Interface mutations in a minibinder against a cyanobacterial SET domain-containing protein

A tyrosine on a helix near the C-terminus of the target sequence marks the site addressed here, together with a neighbouring phenylalanine and two isoleucines. The target is a SET domain-containing protein from Cyanophyceae, and the binder is a helical minibinder of 84 residues. All structures are predicted, and every effect on binding is computed from those models rather than measured.

Target sequence: MIEVKKILNKGRGIIATQDIPKGTLLEVAPVEIFPFEQKQSISETEVFKYYFVQLSEYGKSKDVKRYLIFGLASLCNHEKKPNARVEWIENEIGLWSHLIALKDINKGEEVTLFYTNIDEYINADKFV

Starting binder sequence: MVEFARELYKNAKTPEDRKMAFRAIFAALIEIYIRNDGDLDEDEMVKILKEKFPNLSEKDEKFLLKQIKKFYKDLDNGNIKLPQ

Structure prediction before any mutation:
């Protein structure tokens, strides 16, 4: 349903190979969590470009976890009007990512996610 | 996410509690933005903040409105930063 392609002026991205209905599960992939003690080291490497965060964690911890998806979702580019999202599913085997279509995606369209850094907007030092 | 953020704000007793509440509030707004396929403009997001979080103090509401404005400015400029 999806494949990696080079996209003009965007590097690699993910393209729909067929029409995809809203709600379709595009990919299930294994996930690893970066150990907290490695945060600084990872930020100094190219790997920091590919990790994910869970929005629901921002109210639960000041240090949100960093997730690496071993799947095509890690190569999706950002759009302000995305057509897909990642859901996080844990089972007895471990943590998995589910890449899900938010809307109908036509054949040949890029599959996109929304990336943001919430802490850019909620500066801790301003509230102390 | 909205209900959790409301609870955090209602029960915040320290500056750190209040910061966590603001993080939860803003995360909930971003989730709503994503669930609406990014089809929410700044004015619509402001209305959602007021509707979903009606018990914000005037000071706290003003701060969050300012951050919503910054968020939409970054969207228009394409200036999106990854978490650190």
């Amino acid at each position: 349903m999806i494949e990696v392609k080079k996209i003009l002026n965007k590097g690699r991205g993910i393209i729909a190979t067929q029409d995809i209905p809203k709600g379709t599960l595009l990919e299930v992939a294994p996930v690893e969590i970066f150990p907290f003690e490695q945060k600084q080291s990872i930020s100094e490497t190219e790997v920091f470009k590919y990790y994910f965060v869970q929005l629901s964690e921002y109210g639960k911890s000041k240090d949100v976890k960093r997730y690496l998806i071993f799947g095509l979702a890690s190569l999706c580019n950002h759009e302000k009007k995305p057509n897909a999202r990642v859901e996080w599913i844990e089972n007895e085997i471990g943590l998995w990512s589910h890449l899900i279509a938010l809307k109908d995606i036509n054949k040949g369209e890029e599959v996109t996610l929304f990336y943001t850094n919430i802490d850019e907007y909620i500066n801790a030092d301003k509230f102390v | 996410m909205v209900e959790f953020a409301r609870e955090l704000y209602k029960n915040a007793k320290t500056p750190e509690d209040r910061k966590m509440a603001f993080r939860a509030i803003f995360a909930a707004l971003i989730e709503i933005y994503i669930r609406n396929d990014g089809d929410l403009d700044e004015d619509e997001m402001v209305k959602i903040l007021k509707e979903k979080f009606p018990n914000l103090s005037e000071k706290d509401e003003k701060f969050l409105l300012k951050q919503i404005k910054k968020f939409y400015k970054d969207l228009d400029n394409g200036n999106i930063k990854l978490p650190q």

The starting binder meets the target mainly through helix 2, helix 4 and its C-terminal loop. Each candidate is made from the current lead, initially this starting design, and ranked against it. Mutations are always in the binder.

(1) Given K70->F/F71->Y, the candidate is expected to fall short of the current lead in binding the target. Both positions lie in helix 4. In the lead, K70 hydrogen-bonds to the backbone of target E120 and lies against target Y121, while F71 contacts target F114 and Y121. The candidate cannot be placed reliably on the target, so its new contacts are unknown. Losing the lysine's hydrogen bond or adding a hydroxyl to an aromatic contact could each be responsible.

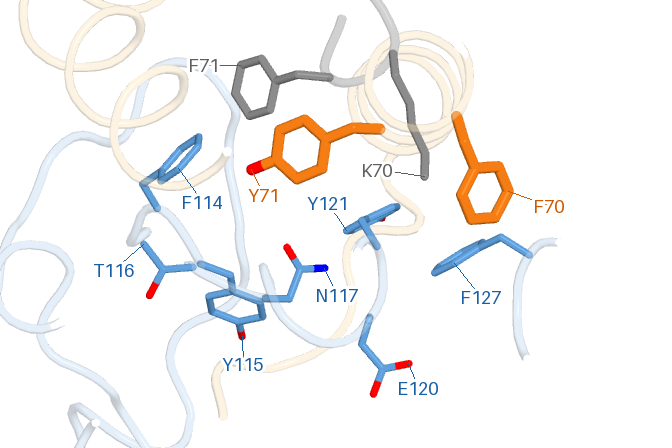
Binder mutations K70->F/F71->Y near target F114, E120 and Y121, with old side chains in gray, new ones in orange and target residues in blue. The close-ups each come from a single predicted structure, whose polar contacts are dashed; the text counts only contacts that most of the models share.

(2) As for F26->Y, the binder is predicted to end up binding worse. F26, in helix 2, rests on a hydrophobic patch formed by target I118, Y121 and I122. With tyrosine there, no dependable binding mode emerges. The only addition is a hydroxyl, which suggests that the patch lacks either room or a hydrogen-bond partner for it.

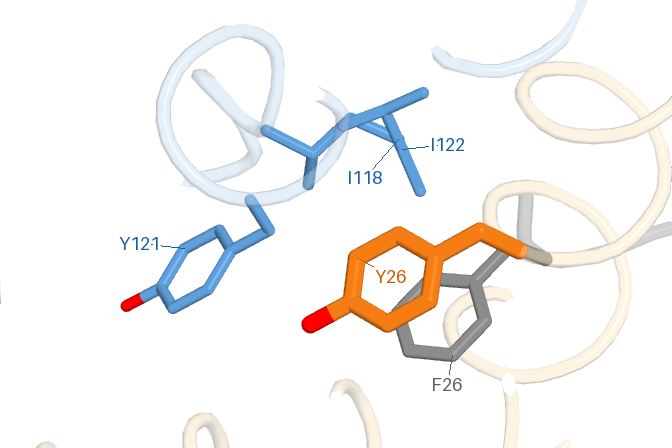
Binder mutation F26->Y with target I118, Y121 and I122.

(3) The modelled interaction made by the K70->R/F71->D candidate loses strength against the current lead. Its position on the target is uncertain. Arginine preserves the charge of binder K70, whereas aspartate replaces the ring that meets target F114 and Y121 with a small carboxylate that is costly to bury. F71->D is therefore the likelier cause, although it is not tested alone.

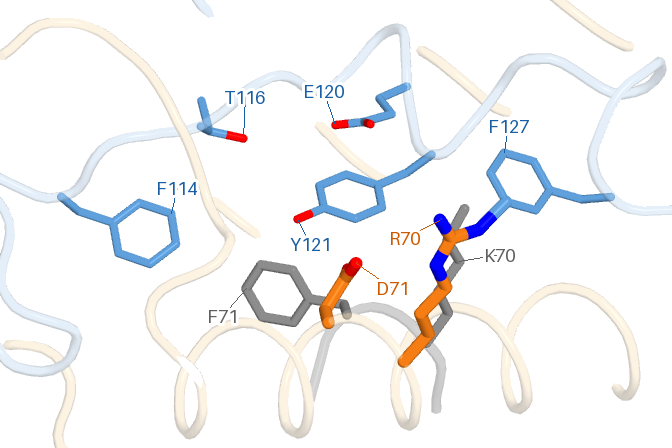
Binder mutations K70->R/F71->D with target F114, T116, E120 and Y121.

(4) Introducing M20->T/K70->H into the binder lowers its predicted affinity for the target. M20, in helix 2, stretches along target G59, S61 and K62, and binder K70 reaches the backbone of target E120. Both replacements are shorter and may fail to span these distances. The model gives no settled arrangement in which to check this, and the two effects cannot be separated.

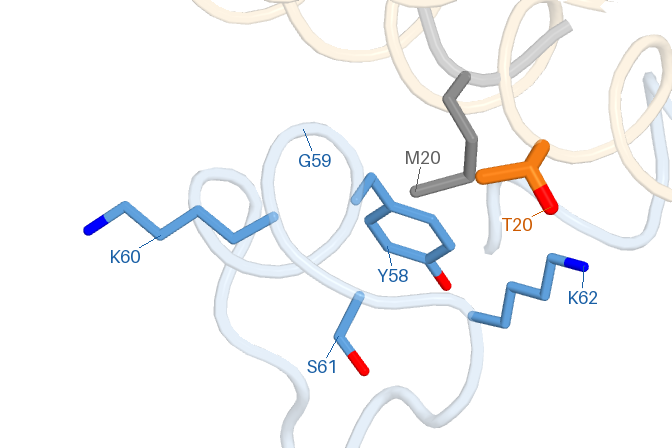
Binder mutation M20->T beside the target segment from Y58 to K62.

(5) The computed affinity of the R23->N/Q67->V candidate, set against the current lead, comes out behind. R23, in helix 2, forms a salt bridge with target D119, hydrogen-bonds to the backbone of target Y58 and S61, and touches target K62 and I122. Q67, in helix 4, lies against target Y121. The new complex is too uncertain to read. Asparagine has neither the charge nor the reach of arginine and probably cannot maintain this network, though the valine may also contribute.

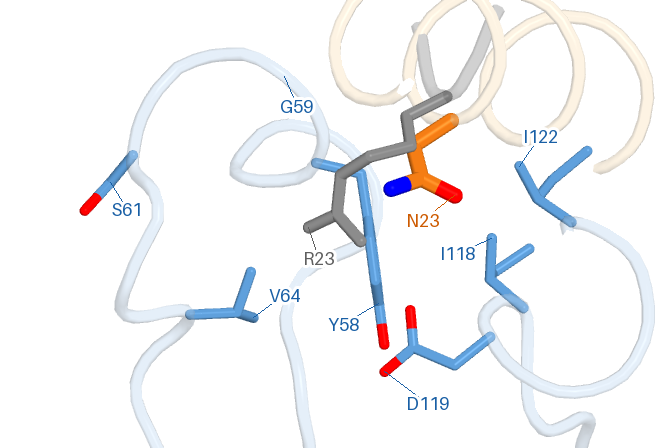
Binder mutation R23->N with target Y58, S61, D119 and I122.

(6) Given F22->I/A24->L, the candidate is expected to fall far short of the current lead. In helix 2, F22 contacts target I122 and F127, while A24 only grazes target Y58 and G59. No trustworthy placement is obtained for the candidate. It may suffer both from losing the aromatic ring and from putting a bulky leucine where there is little space.

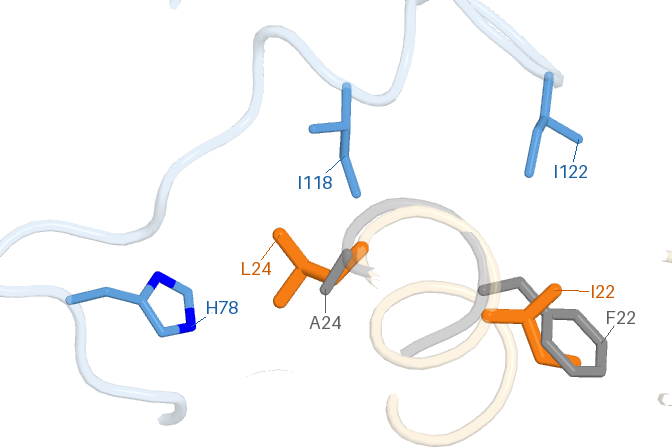
Binder mutations F22->I/A24->L with target H78, I118 and I122, the old binder superimposed on the new pose.

(7) As for L8->K/P15->K, the binder is predicted to end up binding better, and this candidate becomes the current lead. L8, in helix 1, rests against target G59, which the new lysine only brushes. At position 15, early in helix 2, a faint contact with target V128 gives way to a faint one with target F127. These contacts do not explain the gain. A more polar surface or a change at the start of the helix might help, but neither mutation can be credited individually.

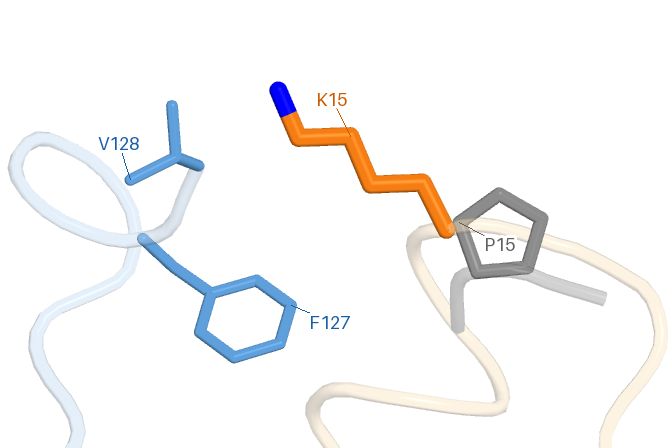
Binder mutation P15->K with target F127 and V128.

(8) The modelled interaction made by the D74->W/Q84->E candidate loses a great deal of strength against the current lead. D74, in helix 4, touches and hydrogen-bonds to target Y121, and the binder's terminal Q84 makes backbone hydrogen bonds with target Y51 and R66. The candidate has no well-defined binding mode. Backbone bonds need not depend on the side chain, so the more plausible cause is the large indole replacing the tyrosine's small polar partner, although the paired change leaves this open.

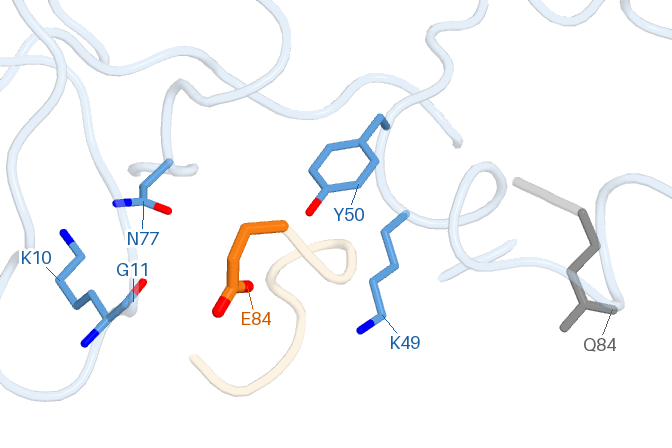
Binder mutation Q84->E with target K10, G11, K49, Y50 and N77, the old binder superimposed on the new pose.

(9) Introducing E16->Q/A24->S into the binder lowers its predicted affinity. E16, in helix 2, forms a salt bridge with target K62, whereas the neutral glutamine hardly reaches that lysine. Binder position 24 stays in marginal contact with target G59 as either alanine or serine. The lost charge pair is the visible difference and the likelier explanation, though serine is also less favorable in a helix.

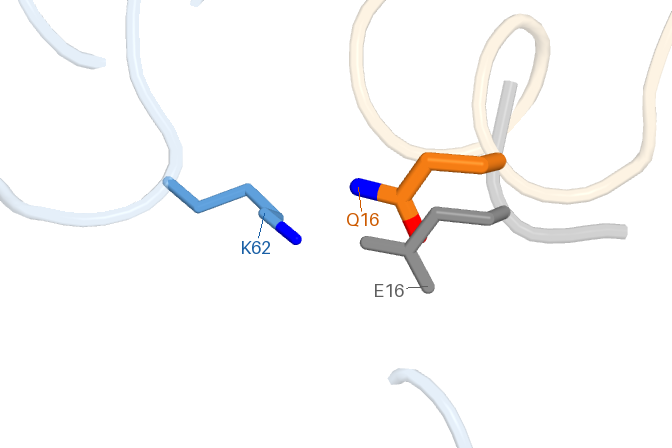
Binder mutation E16->Q with target K62.

(10) The computed affinity of the F22->I candidate, set against the current lead, comes out behind. Isoleucine keeps the contact with target F127 but no longer reaches target I122. Elsewhere in helix 2, M20 loses its contact with target K62, R23 its hydrogen bond to that residue's backbone, and A27 its contact with target L55. The phenyl ring thus appears to bridge two hydrophobic residues and help seat the helix. The larger drop in candidate 6 hints at an added cost from A24->L, although that candidate comes from a different lead.

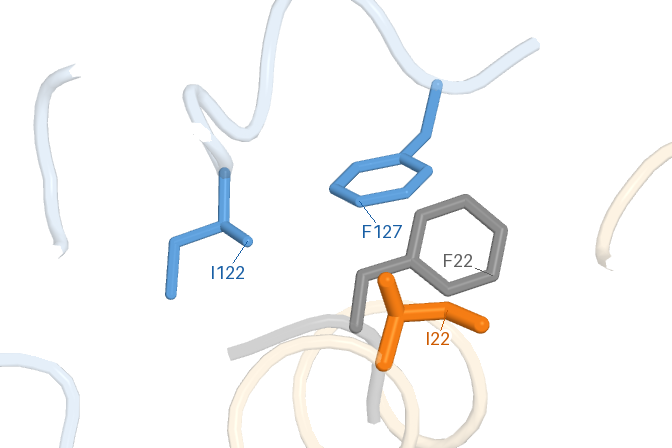
Binder mutation F22->I with target I122 and F127.

(11) Given D37->A, the candidate is expected to surpass the current lead by a wide margin, and it takes over as lead. D37, in the loop after helix 2, touches target K103 without forming a salt bridge. Alanine contacts both target L102 and K103. A methyl group probably suits the leucine and the aliphatic part of the lysine better than an unpaired carboxylate does. The gain comes even though binder M20 and R23 lose interactions with target K62, and binder P83 loses its contact with target V53.

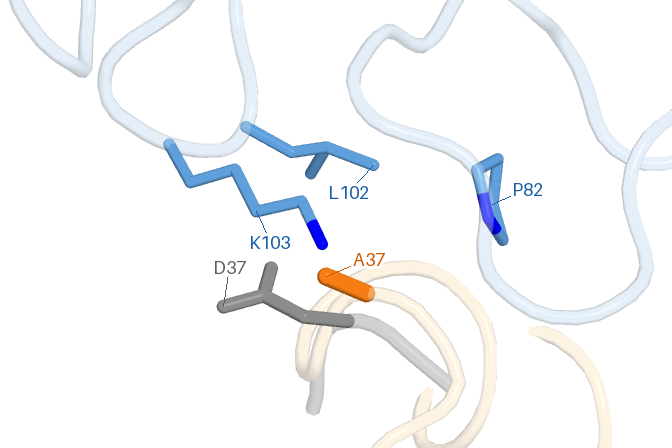
Binder mutation D37->A with target P82, L102 and K103.

(12) As for K19->F/Q67->R, the binder is predicted to end up binding better, and both mutations pass into the current lead. K19, in helix 2, contacts target N123, A124 and F127, and phenylalanine retains these while adding target K62 and I122. In helix 4, the contact of Q67 with target Y121 is replaced by a hydrogen bond from arginine to that residue's backbone and a contact with target I122. The binder's C-terminal loop also engages further, with I80 meeting target T116, P83 meeting target V53, and K81 pairing backbone to backbone with target N117. Better burial of target I122 and the new hydrogen bonds plausibly account for the gain, but the share of each mutation is unknown.

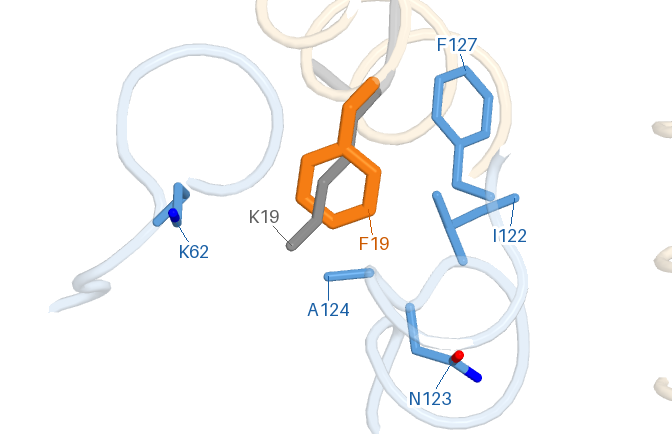
Binder mutation K19->F with target K62, I122, N123, A124 and F127.

(13) The modelled interaction made by the I34->L/R67->P candidate loses strength against the current lead. At position 34 in helix 2, leucine contacts target F114 as isoleucine does. Proline at binder position 67 touches target Y121 and I122 but cannot donate the arginine's hydrogen bond. Binder A27 and R35 also lose their contacts with target I118 and R85, respectively. Proline, which may additionally distort helix 4, is the more probable cause, though it is not isolated.

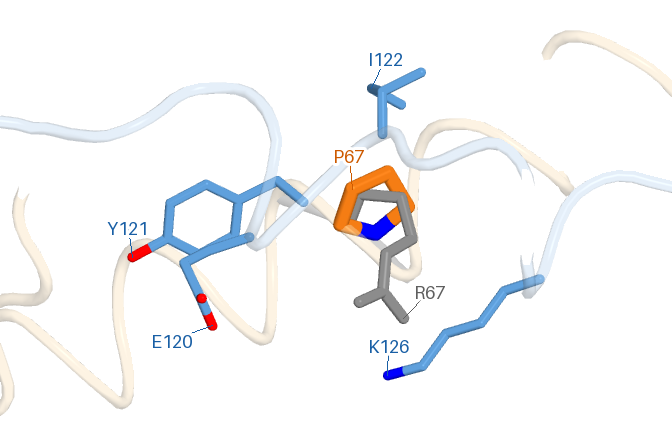
Binder mutation R67->P with target E120, Y121, I122 and K126.

(14) Introducing D76->I into the binder keeps its predicted affinity about the same, and the current lead is retained. D76, in helix 4, forms a salt bridge with target K80 in the starting model but only skims it in the lead. Isoleucine makes no consistent target contact. The position appears peripheral at this stage, with little to lose or gain.

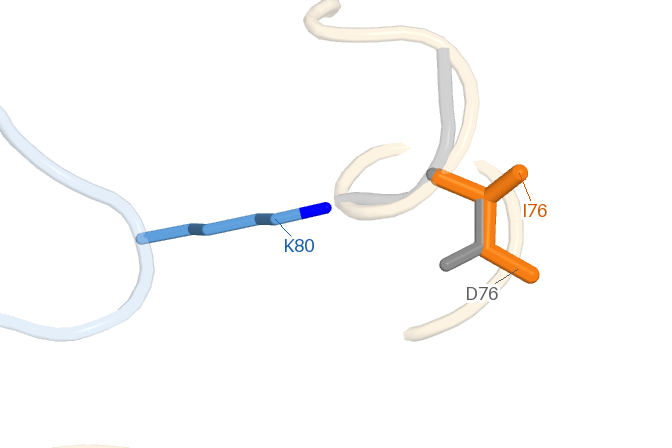
Binder mutation D76->I with target K80.

(15) The computed affinity of the K81->Y candidate, set against the current lead, comes out about even, and the mutation is not carried forward. At this C-terminal loop position, both residues pair with the backbone of target N117 and touch target E120. Tyrosine also reaches target Y121. Among other shifts, binder L82 gains a backbone hydrogen bond to target N117, while binder I80 and P83 lose contact with target T116 and binder Q84 loses its bond to target Y51. The gains and losses seem to cancel around a main-chain interaction that accepts either side chain.

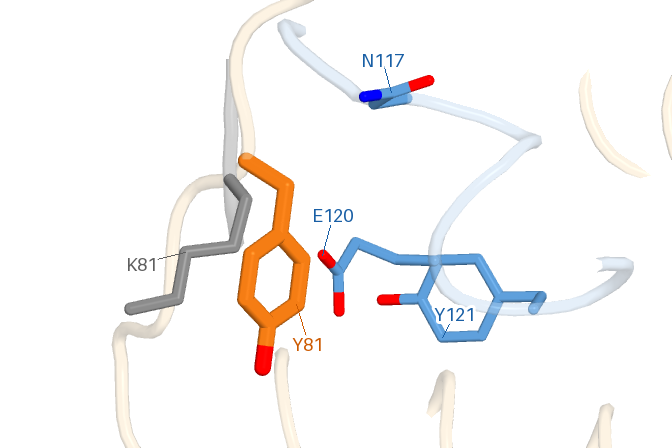
Binder mutation K81->Y with target N117, E120 and Y121.

(16) Given F71->R/P83->E, the candidate is expected to fall far short of the current lead. Binder F71 sits against target F114 and Y121, whereas arginine leaves both and merely grazes target E120. In the binder's C-terminal loop, P83 contacts target V53 and T116, while glutamate forms a salt bridge with target R66 and a backbone hydrogen bond with target T116. The binder shifts, and its K15, M20 and F22 lose contact with target V128, K60 and I122, respectively. The new polar bonds apparently cannot offset the lost aromatic contact, a reading consistent with candidates 1 and 3, although removing the proline may also matter.

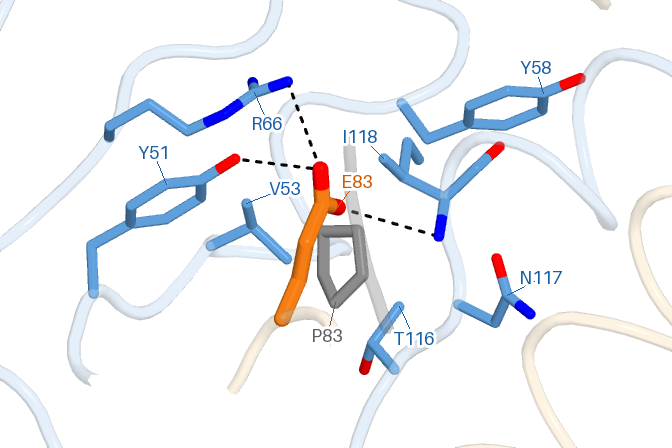
Binder mutation P83->E with target Y51, V53, R66, T116 and N117.

The highest-ranked design is candidate 12, which differs from the start by L8->K/P15->K/K19->F/D37->A/Q67->R. It is predicted to bind far better than the starting design, and its interface is modelled with confidence.

Final binder sequence: MVEFAREKYKNAKTKEDRFMAFRAIFAALIEIYIRNAGDLDEDEMVKILKEKFPNLSEKDEKFLLKRIKKFYKDLDNGNIKLPQ

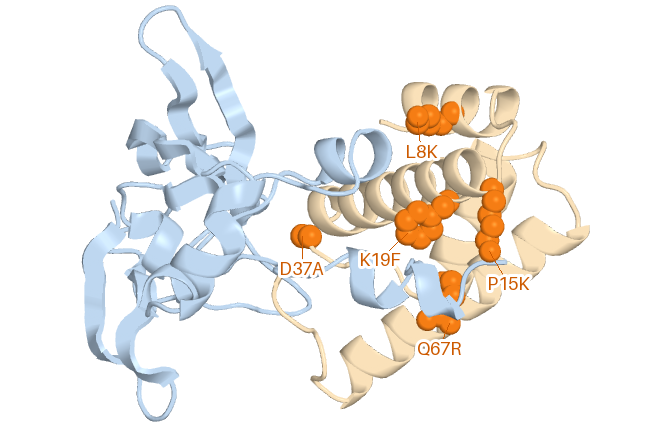
The whole final complex, with the target in pale blue, the binder in pale orange and the side chains that differ from the start as orange spheres.

The predictions favor a binder that covers target F114, I118, Y121, I122 and F127 with nonpolar side chains, notably phenylalanines at binder positions 19, 22, 26 and 71. Single mutations support this at 22 and 26, while the evidence at 19 and 71 comes from paired changes. A small, uncharged residue is strongly favored at binder position 37, facing target L102 and K103. Around this core, paired changes point to specific polar partners: binder R23 for target D119 and the backbone of target Y58 and S61, binder E16 for target K62, and binder R67 and D74 for target Y121. Binder positions 76 and 81 tolerate the replacements tried. The predictions disfavor a hydroxyl or charge in the aromatic core, a smaller side chain at binder position 22, proline at 67 and a bulky residue at 74, and no candidate that replaces binder K70 matches its lead.